# Sequence Edits in a Nanobody Directed at a Rhodobacterales Lysozyme

The target was lysozyme from Rhodobacterales, and the binder was a nanobody (VHH). Residues are numbered sequentially along each chain shown.

Target sequence: MANERQLDRCLASPVEIPVNTKIAMMAWSWNVGVGAACRSTLVRKVNAGDLLGACHELPRWNRAGGRVIRGLSNRRGAERKLCLSGLG

Starting binder, the first baseline: QVQLVESGGGVVQPGRSLRLSCAASGSTSGIRIMGWYRQAPGKQRELVASINVRDGNTNYADSVKGRFTISRDNSKNTMYLQMNSLKPEDTAVYYCYALVVTRLTPYGPVVDDYWGQGTQVTVSS

Backbone model:
Amino acid sequence: MANERQLDRCLASPVEIPVNTKIAMMAWSWNVGVGAACRSTLVRKVNAGDLLGACHELPRWNRAGGRVIRGLSNRRGAERKLCLSGLG
Amino acid sequence: QVQLVESGGGVVQPGRSLRLSCAASGSTSGIRIMGWYRQAPGKQRELVASINVRDGNTNYADSVKGRFTISRDNSKNTMYLQMNSLKPEDTAVYYCYALVVTRLTPYGPVVDDYWGQGTQVTVSS
């Protein structure tokens, strides 16, 4: 809940963000930390109005300790599908 | 299933133009977004331009705004990318992309996406 409000503070999208897209971004930001999320290329793309490109940033967030983690990759894949479903 | 076939890539001098085409075939009625991505050597694939099939709204990467134009011919299921004022930095493999709604549920659409094979664009002296 607090994480949702914190991410909103760094979102300045020129277009309305659909519900499923927003839910996916909130879930992602909760998992990776709002500070890192707000500095991300994903958020820069949102703020440029590029929601499709923002959704495609999600798979990049699949590392811990410098290594690709299968569980994170699976989670990012599910978040990407939800993100994209808002655009369909 | 949707199949995407790109054409129009090639080698050109800086400042010149190319027009890419992407023909969509198969179960095309569910297509909601079409777009172009590119990948240069050593870089990640990035969105270049997209078009919403329903309302015609377009989106462009900052690096191509004012130079590239995405368009679509509904009657032929074909999307185009007009690339003007080409720069060496535009050198990449360009991929056609489609976002497709496969079914509707009470929780929203279920989607899949499809990619073409890619076409090489090289801008060099």

All structures and effects reported here were computed, not measured: each effect rests on how a structure prediction model scored the interface.

## 1. p.Ser50Asp

In comparison to the baseline, the mutant carrying p.Ser50Asp showed a large predicted loss of affinity for the target. Ser50, in CDR2, had made only marginal contact with target Leu52. With Asp50 the model no longer placed the binder confidently, so no new contacts could be read. A larger, negatively charged side chain was probably a poor neighbor for a leucine. The baseline kept Ser50.

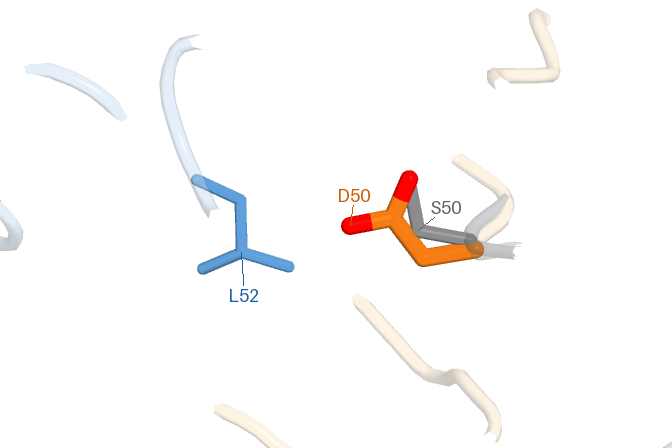
Close-up of p.Ser50Asp near target Leu52, with the mutant laid onto the baseline's pose (old side chain gray, new one orange, target residues blue). These views use one predicted model apiece and draw its polar contacts as dashes; the discussion ignores those that don't recur across predictions.

## 2. p.Val111Leu

The p.Val111Leu mutant was set against the baseline, and its predicted binding to the target was found to be far inferior. Val111, in CDR3, had packed against target Leu84 and Ser85, while its backbone hydrogen-bonded to target Lys81. The mutant gave no reliable placement from which to read replacement contacts. Leucine is also nonpolar, so its extra bulk, rather than its polarity, may have been the problem. The edit was dropped.

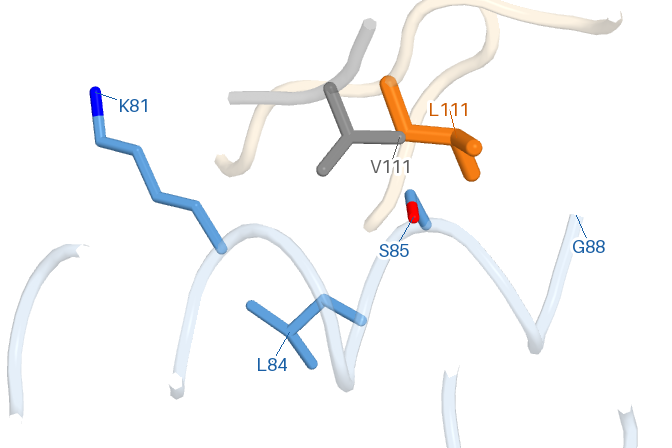
Close-up of p.Val111Leu with target Lys81, Leu84, Ser85 and Gly88.

## 3. p.Asn57Lys

The p.Asn57Lys mutant's predicted binding to the target outperformed the baseline's. Residue 57 lies in CDR2, and neither the original asparagine nor the new lysine held a steady contact with the target. The edit swapped a neutral side chain for a positively charged one, but the contacts do not explain the gain. Lys57 was carried forward into a new baseline.

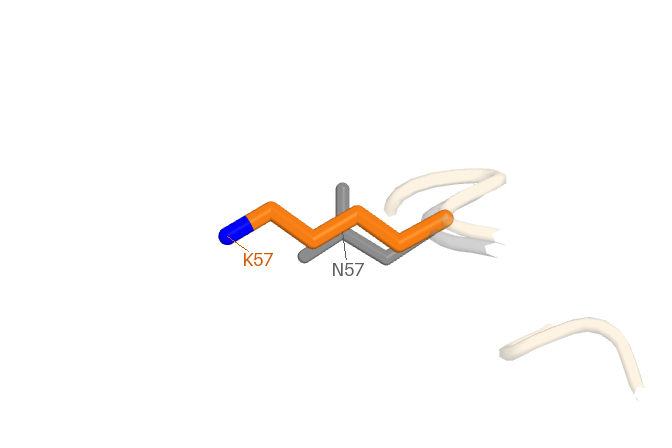
Close-up of p.Asn57Lys, with no target residue close enough to be drawn.

## 4. p.Tyr97Lys, p.Val101Pro and p.Tyr107Arg

The interface of the mutant combining p.Tyr97Lys, p.Val101Pro and p.Tyr107Arg was predicted to be much worse than the baseline's. All three positions are in CDR3. Tyr97 had packed on target Leu52 and His56, Val101 had packed on target Gly88, and the backbone of Tyr107 had hydrogen-bonded to target Asn20. None of these contacts could be confirmed in the mutant, whose pose was uncertain. Loss of the aromatic ring at 97 may have contributed, but the three edits cannot be separated. None was kept.

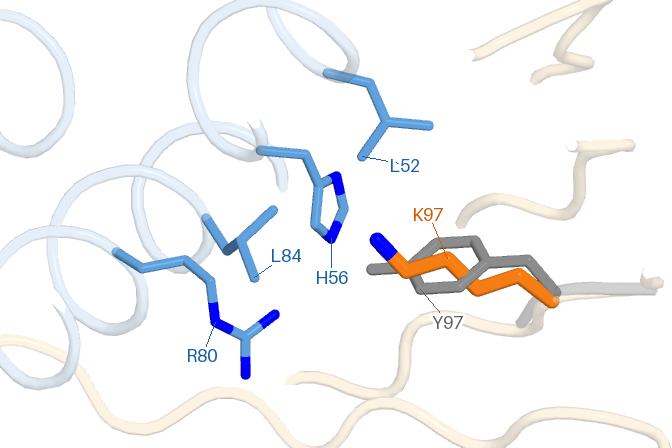
Close-up of p.Tyr97Lys with target Leu52, His56, Arg80 and Leu84, the mutant laid onto the baseline's pose.

## 5. p.Gly108Arg, p.Val111Arg and p.Asp113Asn

What p.Gly108Arg, p.Val111Arg and p.Asp113Asn together did to this binder, by prediction, was lower its affinity sharply. In CDR3 of the baseline, Gly108 grazed target Asn20, Val111 packed on target Leu84 and Ser85 and made a backbone hydrogen bond to Lys81, and Asp113 formed a salt bridge with target Arg80. The mutant's docking was too uncertain to show what replaced them. The edits added two positive charges and removed a negative one close to basic target residues, a likely source of repulsion. The baseline was unchanged.

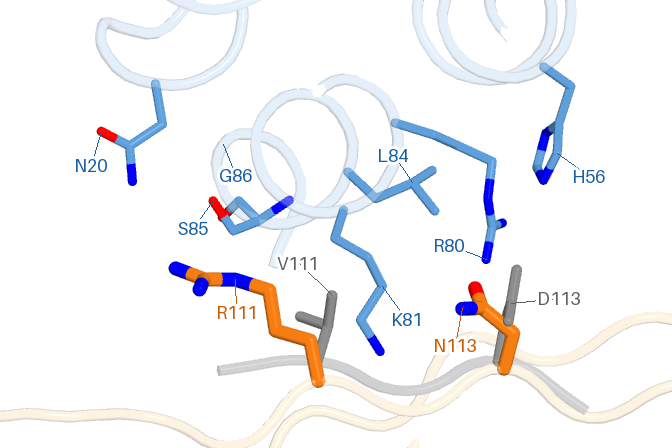
Close-up of p.Val111Arg and p.Asp113Asn with target Asn20, His56, Arg80, Lys81, Leu84, Ser85 and Gly86, the mutant laid onto the baseline's pose.

## 6. p.Ile33Tyr, p.Pro109Trp and p.Asp113Glu

The combination of p.Ile33Tyr, p.Pro109Trp and p.Asp113Glu was predicted to make the binder bind the target better than the baseline did. In CDR1, Ile33 had packed on target Leu87; Tyr33 reached Leu52 as well. In CDR3, Pro109 had packed on target Gly88, whereas Trp109 covered Ser85, Gly86 and Gly88 and added a backbone-to-backbone hydrogen bond with Ser85. Glu113 kept the salt bridge with target Arg80 and also packed on Leu84. Binder Tyr97 gained a hydrogen bond to target His56.

There were costs: Val111 lost its contacts with target Lys81 and Ser85, and binder Asp112 lost a salt bridge with Lys81. The larger aromatic surfaces may have outweighed them, though no single edit can be credited. All three were carried forward.

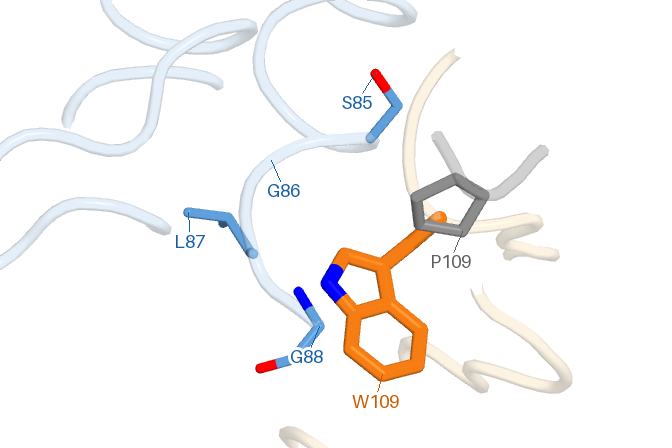
Close-up of p.Pro109Trp with target Ser85, Gly86, Leu87 and Gly88.

## 7. p.Val53Ala, p.Asn59His and p.Thr102Val

In comparison to the baseline, the mutant carrying p.Val53Ala, p.Asn59His and p.Thr102Val showed a predicted gain in affinity for the target. In CDR2, Asn59 had packed on target Asp50, and His59 packed on both Gly49 and Asp50. Residues 53 (CDR2) and 102 (CDR3) had no steady target contact before or after. The larger histidine ring may have helped by covering more of the target, but the contributions of the other two edits remain unknown. All three entered the baseline.

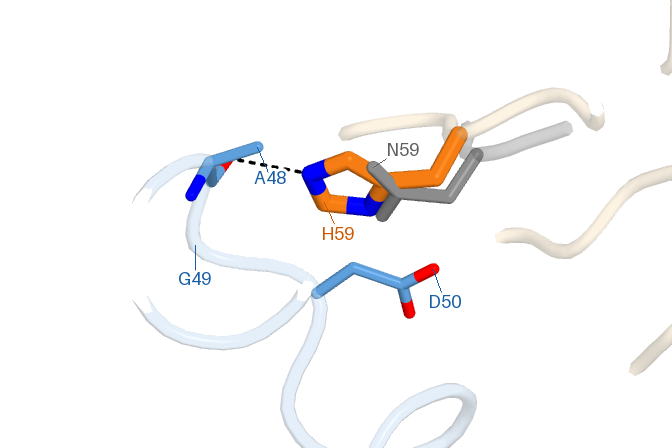
Close-up of p.Asn59His with target Ala48, Gly49 and Asp50.

## 8. p.Arg32Tyr, p.Tyr97Arg and p.Gly108Asn

The mutant with p.Arg32Tyr, p.Tyr97Arg and p.Gly108Asn was set against the baseline, and its predicted binding was found to be far inferior. In CDR1, the Arg32 side chain had hydrogen-bonded to the backbone of target Leu87 and Gly88. In CDR3, Tyr97 had packed on Leu52 and His56 and hydrogen-bonded to His56, while Gly108 lay at the edge of Asn20 and Ser85. The model lost confidence in the mutant's position. Removing the aromatic ring at 97 is one plausible cause, not an isolated one. The edits were discarded.

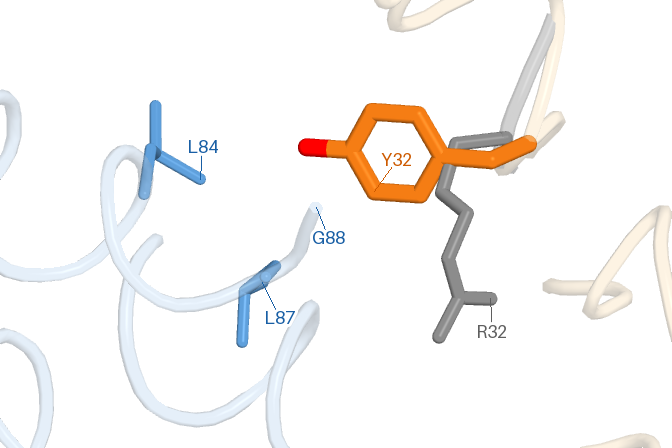
Close-up of p.Arg32Tyr with target Leu84, Leu87 and Gly88, the mutant laid onto the baseline's pose.

## 9. p.Leu99Gln

The p.Leu99Gln mutant's predicted binding to the target fell far below the baseline's. Leu99, in CDR3, had packed on target Leu84, one nonpolar side chain against another. With Gln99 there was no dependable pose. A polar amide was probably a poor partner for that leucine, and as the only edit made, it accounts for the predicted loss. Leu99 stayed in the baseline.

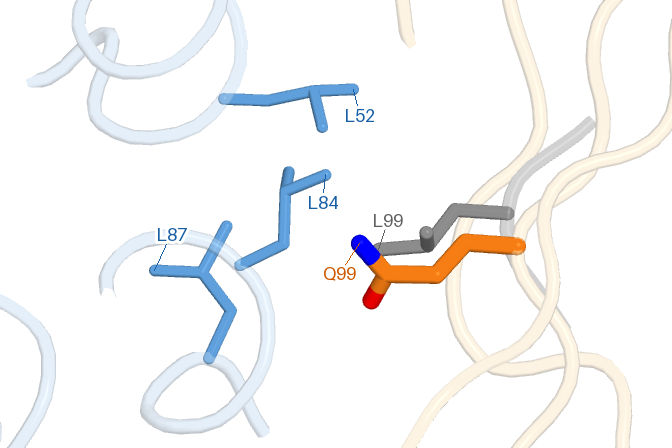
Close-up of p.Leu99Gln with target Leu52, Leu84 and Leu87.

## 10. p.Tyr33Gln, p.Gly108Pro and p.Trp109Tyr

The interface of the mutant combining p.Tyr33Gln, p.Gly108Pro and p.Trp109Tyr was predicted to be much worse than the baseline's. Tyr33 had packed on target Leu52 and Leu87; Gln33 only skimmed Leu87. Pro108 had no steady contact. Tyr109 moved to target Lys81, Leu82 and Ser85, with a side-chain hydrogen bond to the Leu82 backbone, giving up the contacts of Trp109 with Gly86 and Gly88.

Binder Val101 and Val111 gained packing on Ser85, and Glu113 gained a hydrogen bond to His56. However, Arg32 lost its bond to the Gly88 backbone, and Tyr107 lost its backbone bond to Asn20. The reduced aromatic surface may have mattered. The baseline stood.

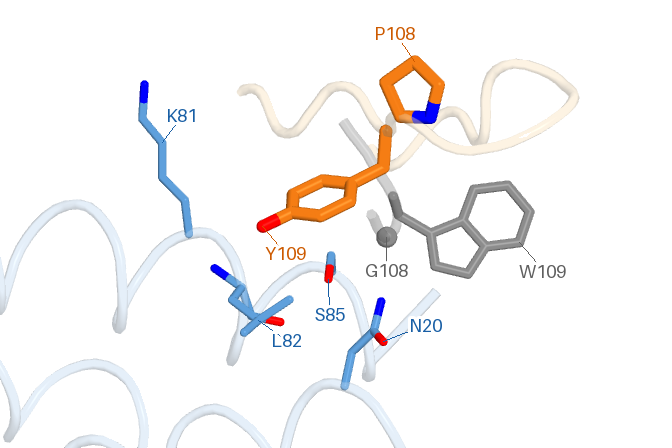
Close-up of p.Trp109Tyr and p.Gly108Pro with target Asn20, Lys81, Leu82 and Ser85, the old binder laid onto the new pose.

## 11. p.Tyr97Asn, p.Leu99Phe and p.Tyr107Leu

What p.Tyr97Asn, p.Leu99Phe and p.Tyr107Leu together did to this binder, by prediction, was lower its affinity greatly. In the baseline's CDR3, Tyr97 packed on target Leu52 and His56 and hydrogen-bonded to His56, Leu99 packed on Leu84, and the Tyr107 backbone bonded to Asn20. The mutant could not be placed with confidence. Asparagine offers no aromatic ring at 97, a possible reason for the loss, although Phe99 and Leu107 changed at the same time. None was retained.

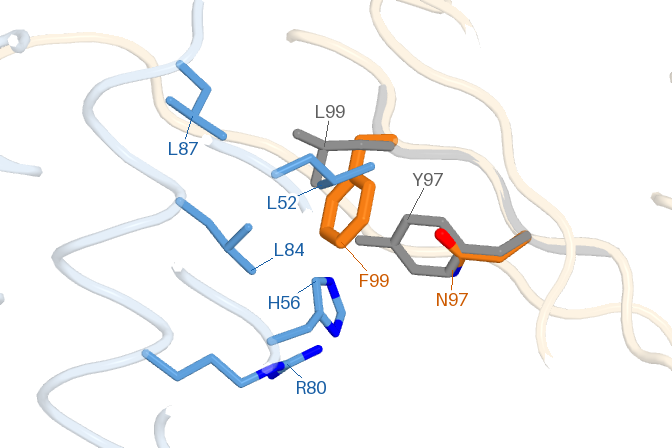
Close-up of p.Leu99Phe and p.Tyr97Asn with target Leu52, His56, Arg80, Leu84 and Leu87, the mutant laid onto the baseline's pose.

## 12. p.Tyr33Ile, p.His59Asn and p.Trp109Pro

The combination of p.Tyr33Ile, p.His59Asn and p.Trp109Pro, which restored the starting residue at all three positions, was predicted to make the binder bind the target much worse. Ile33 kept Leu87 but lost Leu52. Asn59 made only fringe contact with target Ala48, Gly49 and Asp50. Pro109 packed on Gly88 alone, without the backbone bond to Ser85.

Tyr97 also lost its hydrogen bond to His56, while Val111 gained packing on Ser85 and Glu113 a hydrogen bond to His56. Less aromatic surface on the target is the likeliest common thread. The edits were not kept.

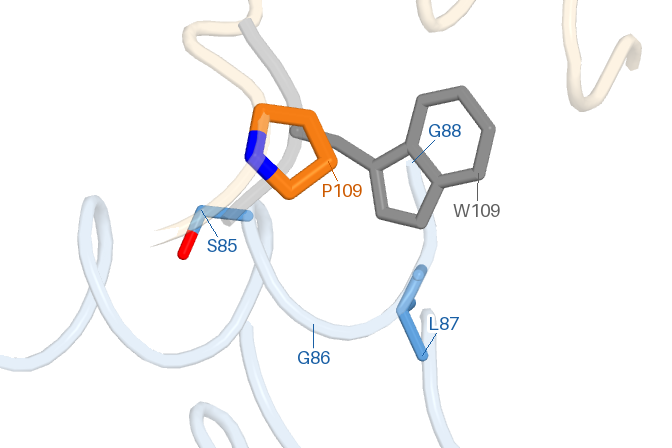
Close-up of p.Trp109Pro with target Ser85, Gly86, Leu87 and Gly88.

## 13. p.Tyr97Asp

In comparison to the baseline, the mutant carrying p.Tyr97Asp showed a large predicted loss of affinity for the target. Tyr97 had packed on target Leu52 and His56 and hydrogen-bonded to His56. With Asp97 no trustworthy pose emerged. Aspartate has no ring with which to cover the leucine and histidine, which probably explains the result. Here the change at 97 stood alone, so the predicted loss belongs to it. Tyr97 remained.

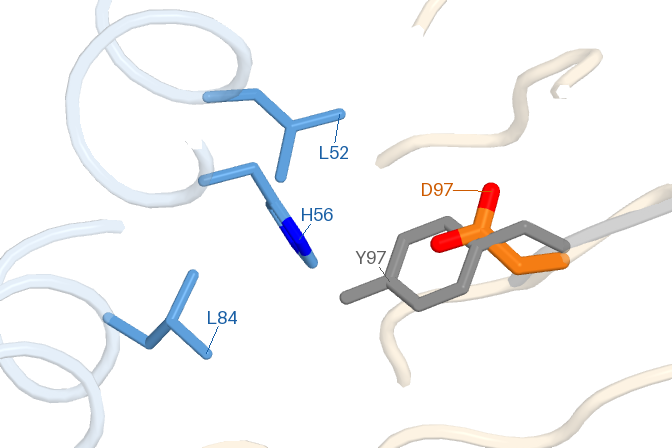
Close-up of p.Tyr97Asp with target Leu52, His56 and Leu84, the mutant laid onto the baseline's pose.

## 14. p.Arg32Asn, p.Ser50Leu and p.Tyr97Ala

The mutant with p.Arg32Asn, p.Ser50Leu and p.Tyr97Ala was set against the baseline, and its predicted binding was found to be far inferior. The edits touched the Arg32 hydrogen bonds to the backbone of target Leu87 and Gly88, the slight contact of Ser50 with Asp50 and Leu52, and the Tyr97 contacts with Leu52 and His56. The mutant's pose was unreliable. Alanine removed nearly all of the tyrosine side chain, a plausible but unseparated cause. The baseline did not change.

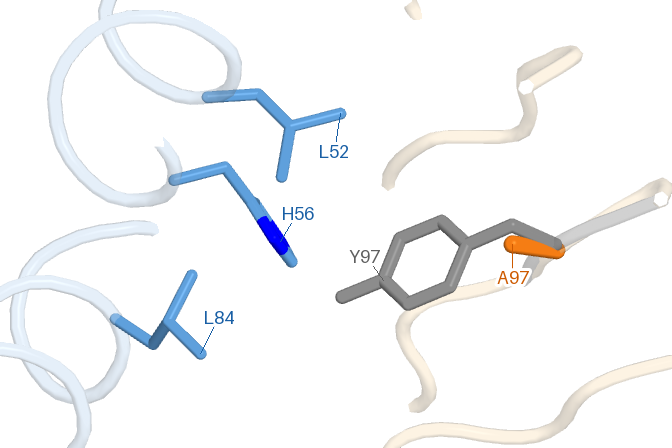
Close-up of p.Tyr97Ala with target Leu52, His56 and Leu84, the mutant laid onto the baseline's pose.

## 15. p.Glu113Asp

The p.Glu113Asp mutant's predicted binding to the target fell far below the baseline's. Asp113 still formed the salt bridge with target Arg80, but the packing of Glu113 on Leu84 was gone. Binder Gln44, in the framework, gained packing on target Arg60. Aspartate carries the same charge on a shorter side chain, so reach may be what was lost, though the contact change looks small for so large an effect. Glu113 was kept.

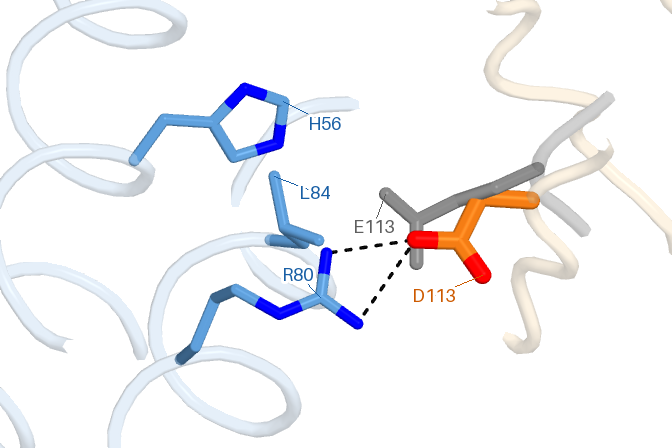
Close-up of p.Glu113Asp with target His56, Arg80 and Leu84.

## 16. p.Tyr33Thr, p.Arg54Trp and p.Val101Arg

The interface of the mutant combining p.Tyr33Thr, p.Arg54Trp and p.Val101Arg was predicted to be much worse than the baseline's. Thr33 left only faint contact with target Leu52 and Leu87. In CDR2, Arg54 had hydrogen-bonded through its side chain to the Gly88 backbone, and Trp54 touched nothing steadily. Arg101 made a similar bond to Gly88 and still packed there.

Tyr37 gained packing on Leu52, Val111 on Ser85, and Glu113 a bond to His56. Hydrogen bonds from Tyr97 to His56, Tyr107 to Asn20 and Trp109 to Ser85 disappeared. Threonine's small size may have weakened the contact at 33. The edits were set aside.

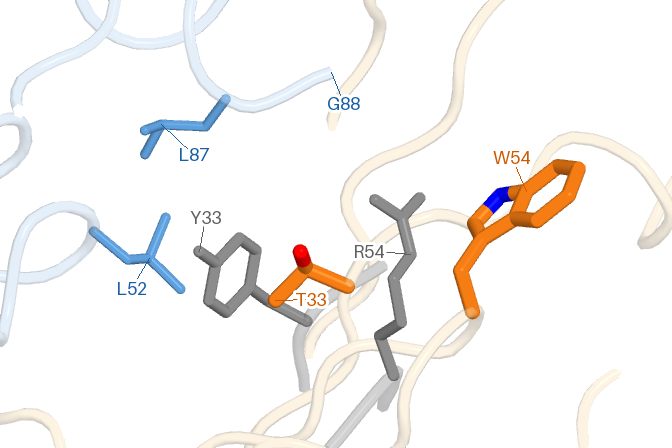
Close-up of p.Tyr33Thr and p.Arg54Trp with target Leu52, Leu87 and Gly88.

## 17. p.Tyr33Arg, p.His59Asn and p.Trp109Tyr

What p.Tyr33Arg, p.His59Asn and p.Trp109Tyr together did to this binder, by prediction, was lower its affinity greatly. Arg33 packed on target Leu87 and hydrogen-bonded to its backbone, but lost Leu52. Asn59 kept Asp50 and lost Gly49. Tyr109 held the backbone bond with Ser85 and packed on Ser85, Leu87 and Gly88, but not Gly86.

Gln44 gained packing on Arg60 and Glu113 a bond to His56, while Arg54 lost its bond to the Gly88 backbone. Less aromatic surface may again have counted against the mutant. The baseline stood.

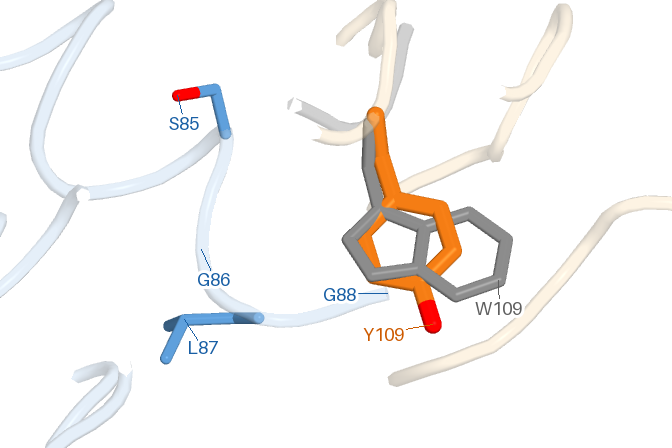
Close-up of p.Trp109Tyr with target Ser85, Gly86, Leu87 and Gly88.

## 18. p.Arg32Ser, p.His59Lys and p.Gly108Ser

The combination of p.Arg32Ser, p.His59Lys and p.Gly108Ser was predicted to make the binder bind the target much worse. Ser32 still packed on target Gly88 but lost both side-chain hydrogen bonds to the Leu87 and Gly88 backbone, probably because it is too short. Lys59 bonded to the Ala48 backbone and packed on Gly49, leaving Asp50. Ser108 had no steady contact.

Val101 gained packing on Ser85, and Val111 on Lys81 and Ser85. The backbone bonds of Tyr107 to Asn20 and Trp109 to Ser85 were lost, as was Trp109's packing on Gly86. None of the edits was adopted.

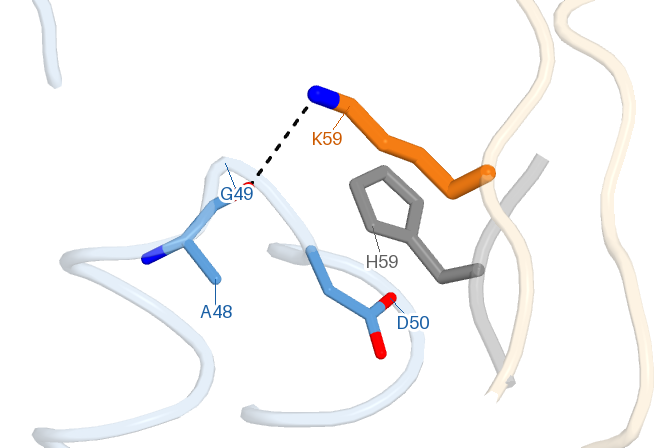
Close-up of p.His59Lys with target Ala48, Gly49 and Asp50.

## 19. p.Ser50Gln, p.Arg54Lys and p.Tyr97Ser

In comparison to the baseline, the mutant carrying p.Ser50Gln, p.Arg54Lys and p.Tyr97Ser showed a large predicted loss of affinity for the target. Ser50 had sat lightly against target Asp50 and Leu52, Arg54 had hydrogen-bonded to the Gly88 backbone, and Tyr97 had engaged Leu52 and His56. No confident arrangement replaced these. Serine lacks the ring of Tyr97, which may be part of the cause. The baseline was retained.

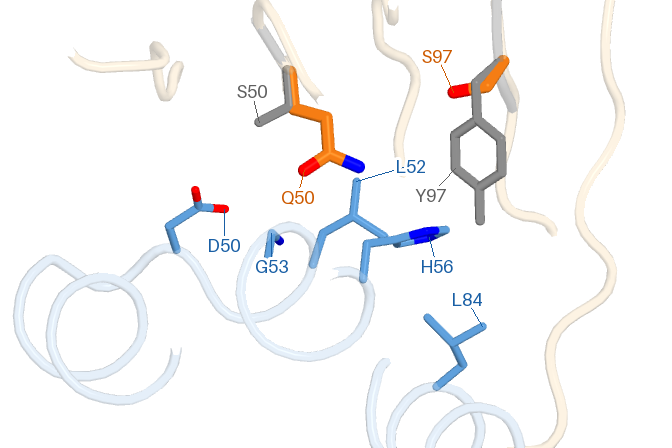
Close-up of p.Tyr97Ser and p.Ser50Gln with target Asp50, Leu52, Gly53, His56 and Leu84, the mutant laid onto the baseline's pose.

## Overall best design

The best design was the mutant from section 7, predicted to bind far better than the starting binder. It carried p.Ile33Tyr, p.Val53Ala, p.Asn57Lys, p.Asn59His, p.Thr102Val, p.Pro109Trp and p.Asp113Glu.

Final binder: QVQLVESGGGVVQPGRSLRLSCAASGSTSGIRYMGWYRQAPGKQRELVASINARDGKTHYADSVKGRFTISRDNSKNTMYLQMNSLKPEDTAVYYCYALVVVRLTPYGWVVDEYWGQGTQVTVSS

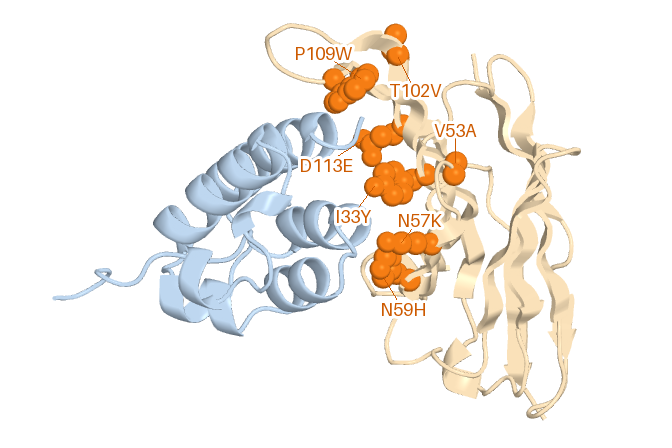
The whole final complex, with the target pale blue, the binder pale orange, and the side chains that differ from the start shown as orange spheres.

## What this target wants from a binder

The predictions favor an aromatic, largely nonpolar surface, edged with well-placed charge. The clearest case is position 97, where tyrosine met target Leu52 and His56. Aspartate alone was predicted to be far worse, and lysine, arginine, asparagine, alanine and serine all appeared in losing combinations. Position 99 favored leucine against target Leu84: glutamine alone failed, and phenylalanine failed in company.

Position 113 favored glutamate, which paired with target Arg80 and also reached Leu84; aspartate alone was much worse despite keeping the salt bridge. Position 111 favored valine over the bulkier leucine, although that test was made in the starting binder. Position 50 favored a small serine: aspartate alone was harmful, and leucine and glutamine failed within combinations.

Other preferences are less certain because the edits came together. Tyr33, His59 and Trp109 arrived in improved mutants, and every later replacement sat in a losing one. The same doubt covers Arg32 and Arg54, whose side chains bonded to the backbone of the target's C-terminal end, and Val101, Tyr107 and Gly108, where no replacement tried was in a winning combination. Lys57 helped on its own without touching the target, a reminder that contacts do not explain everything.

The predictions advise against removing the ring at 97, placing a polar amide at 99, shortening the acid at 113, or enlarging residues 50 and 111. They also give reason for caution about adding positive charge near target Arg80 and Lys81.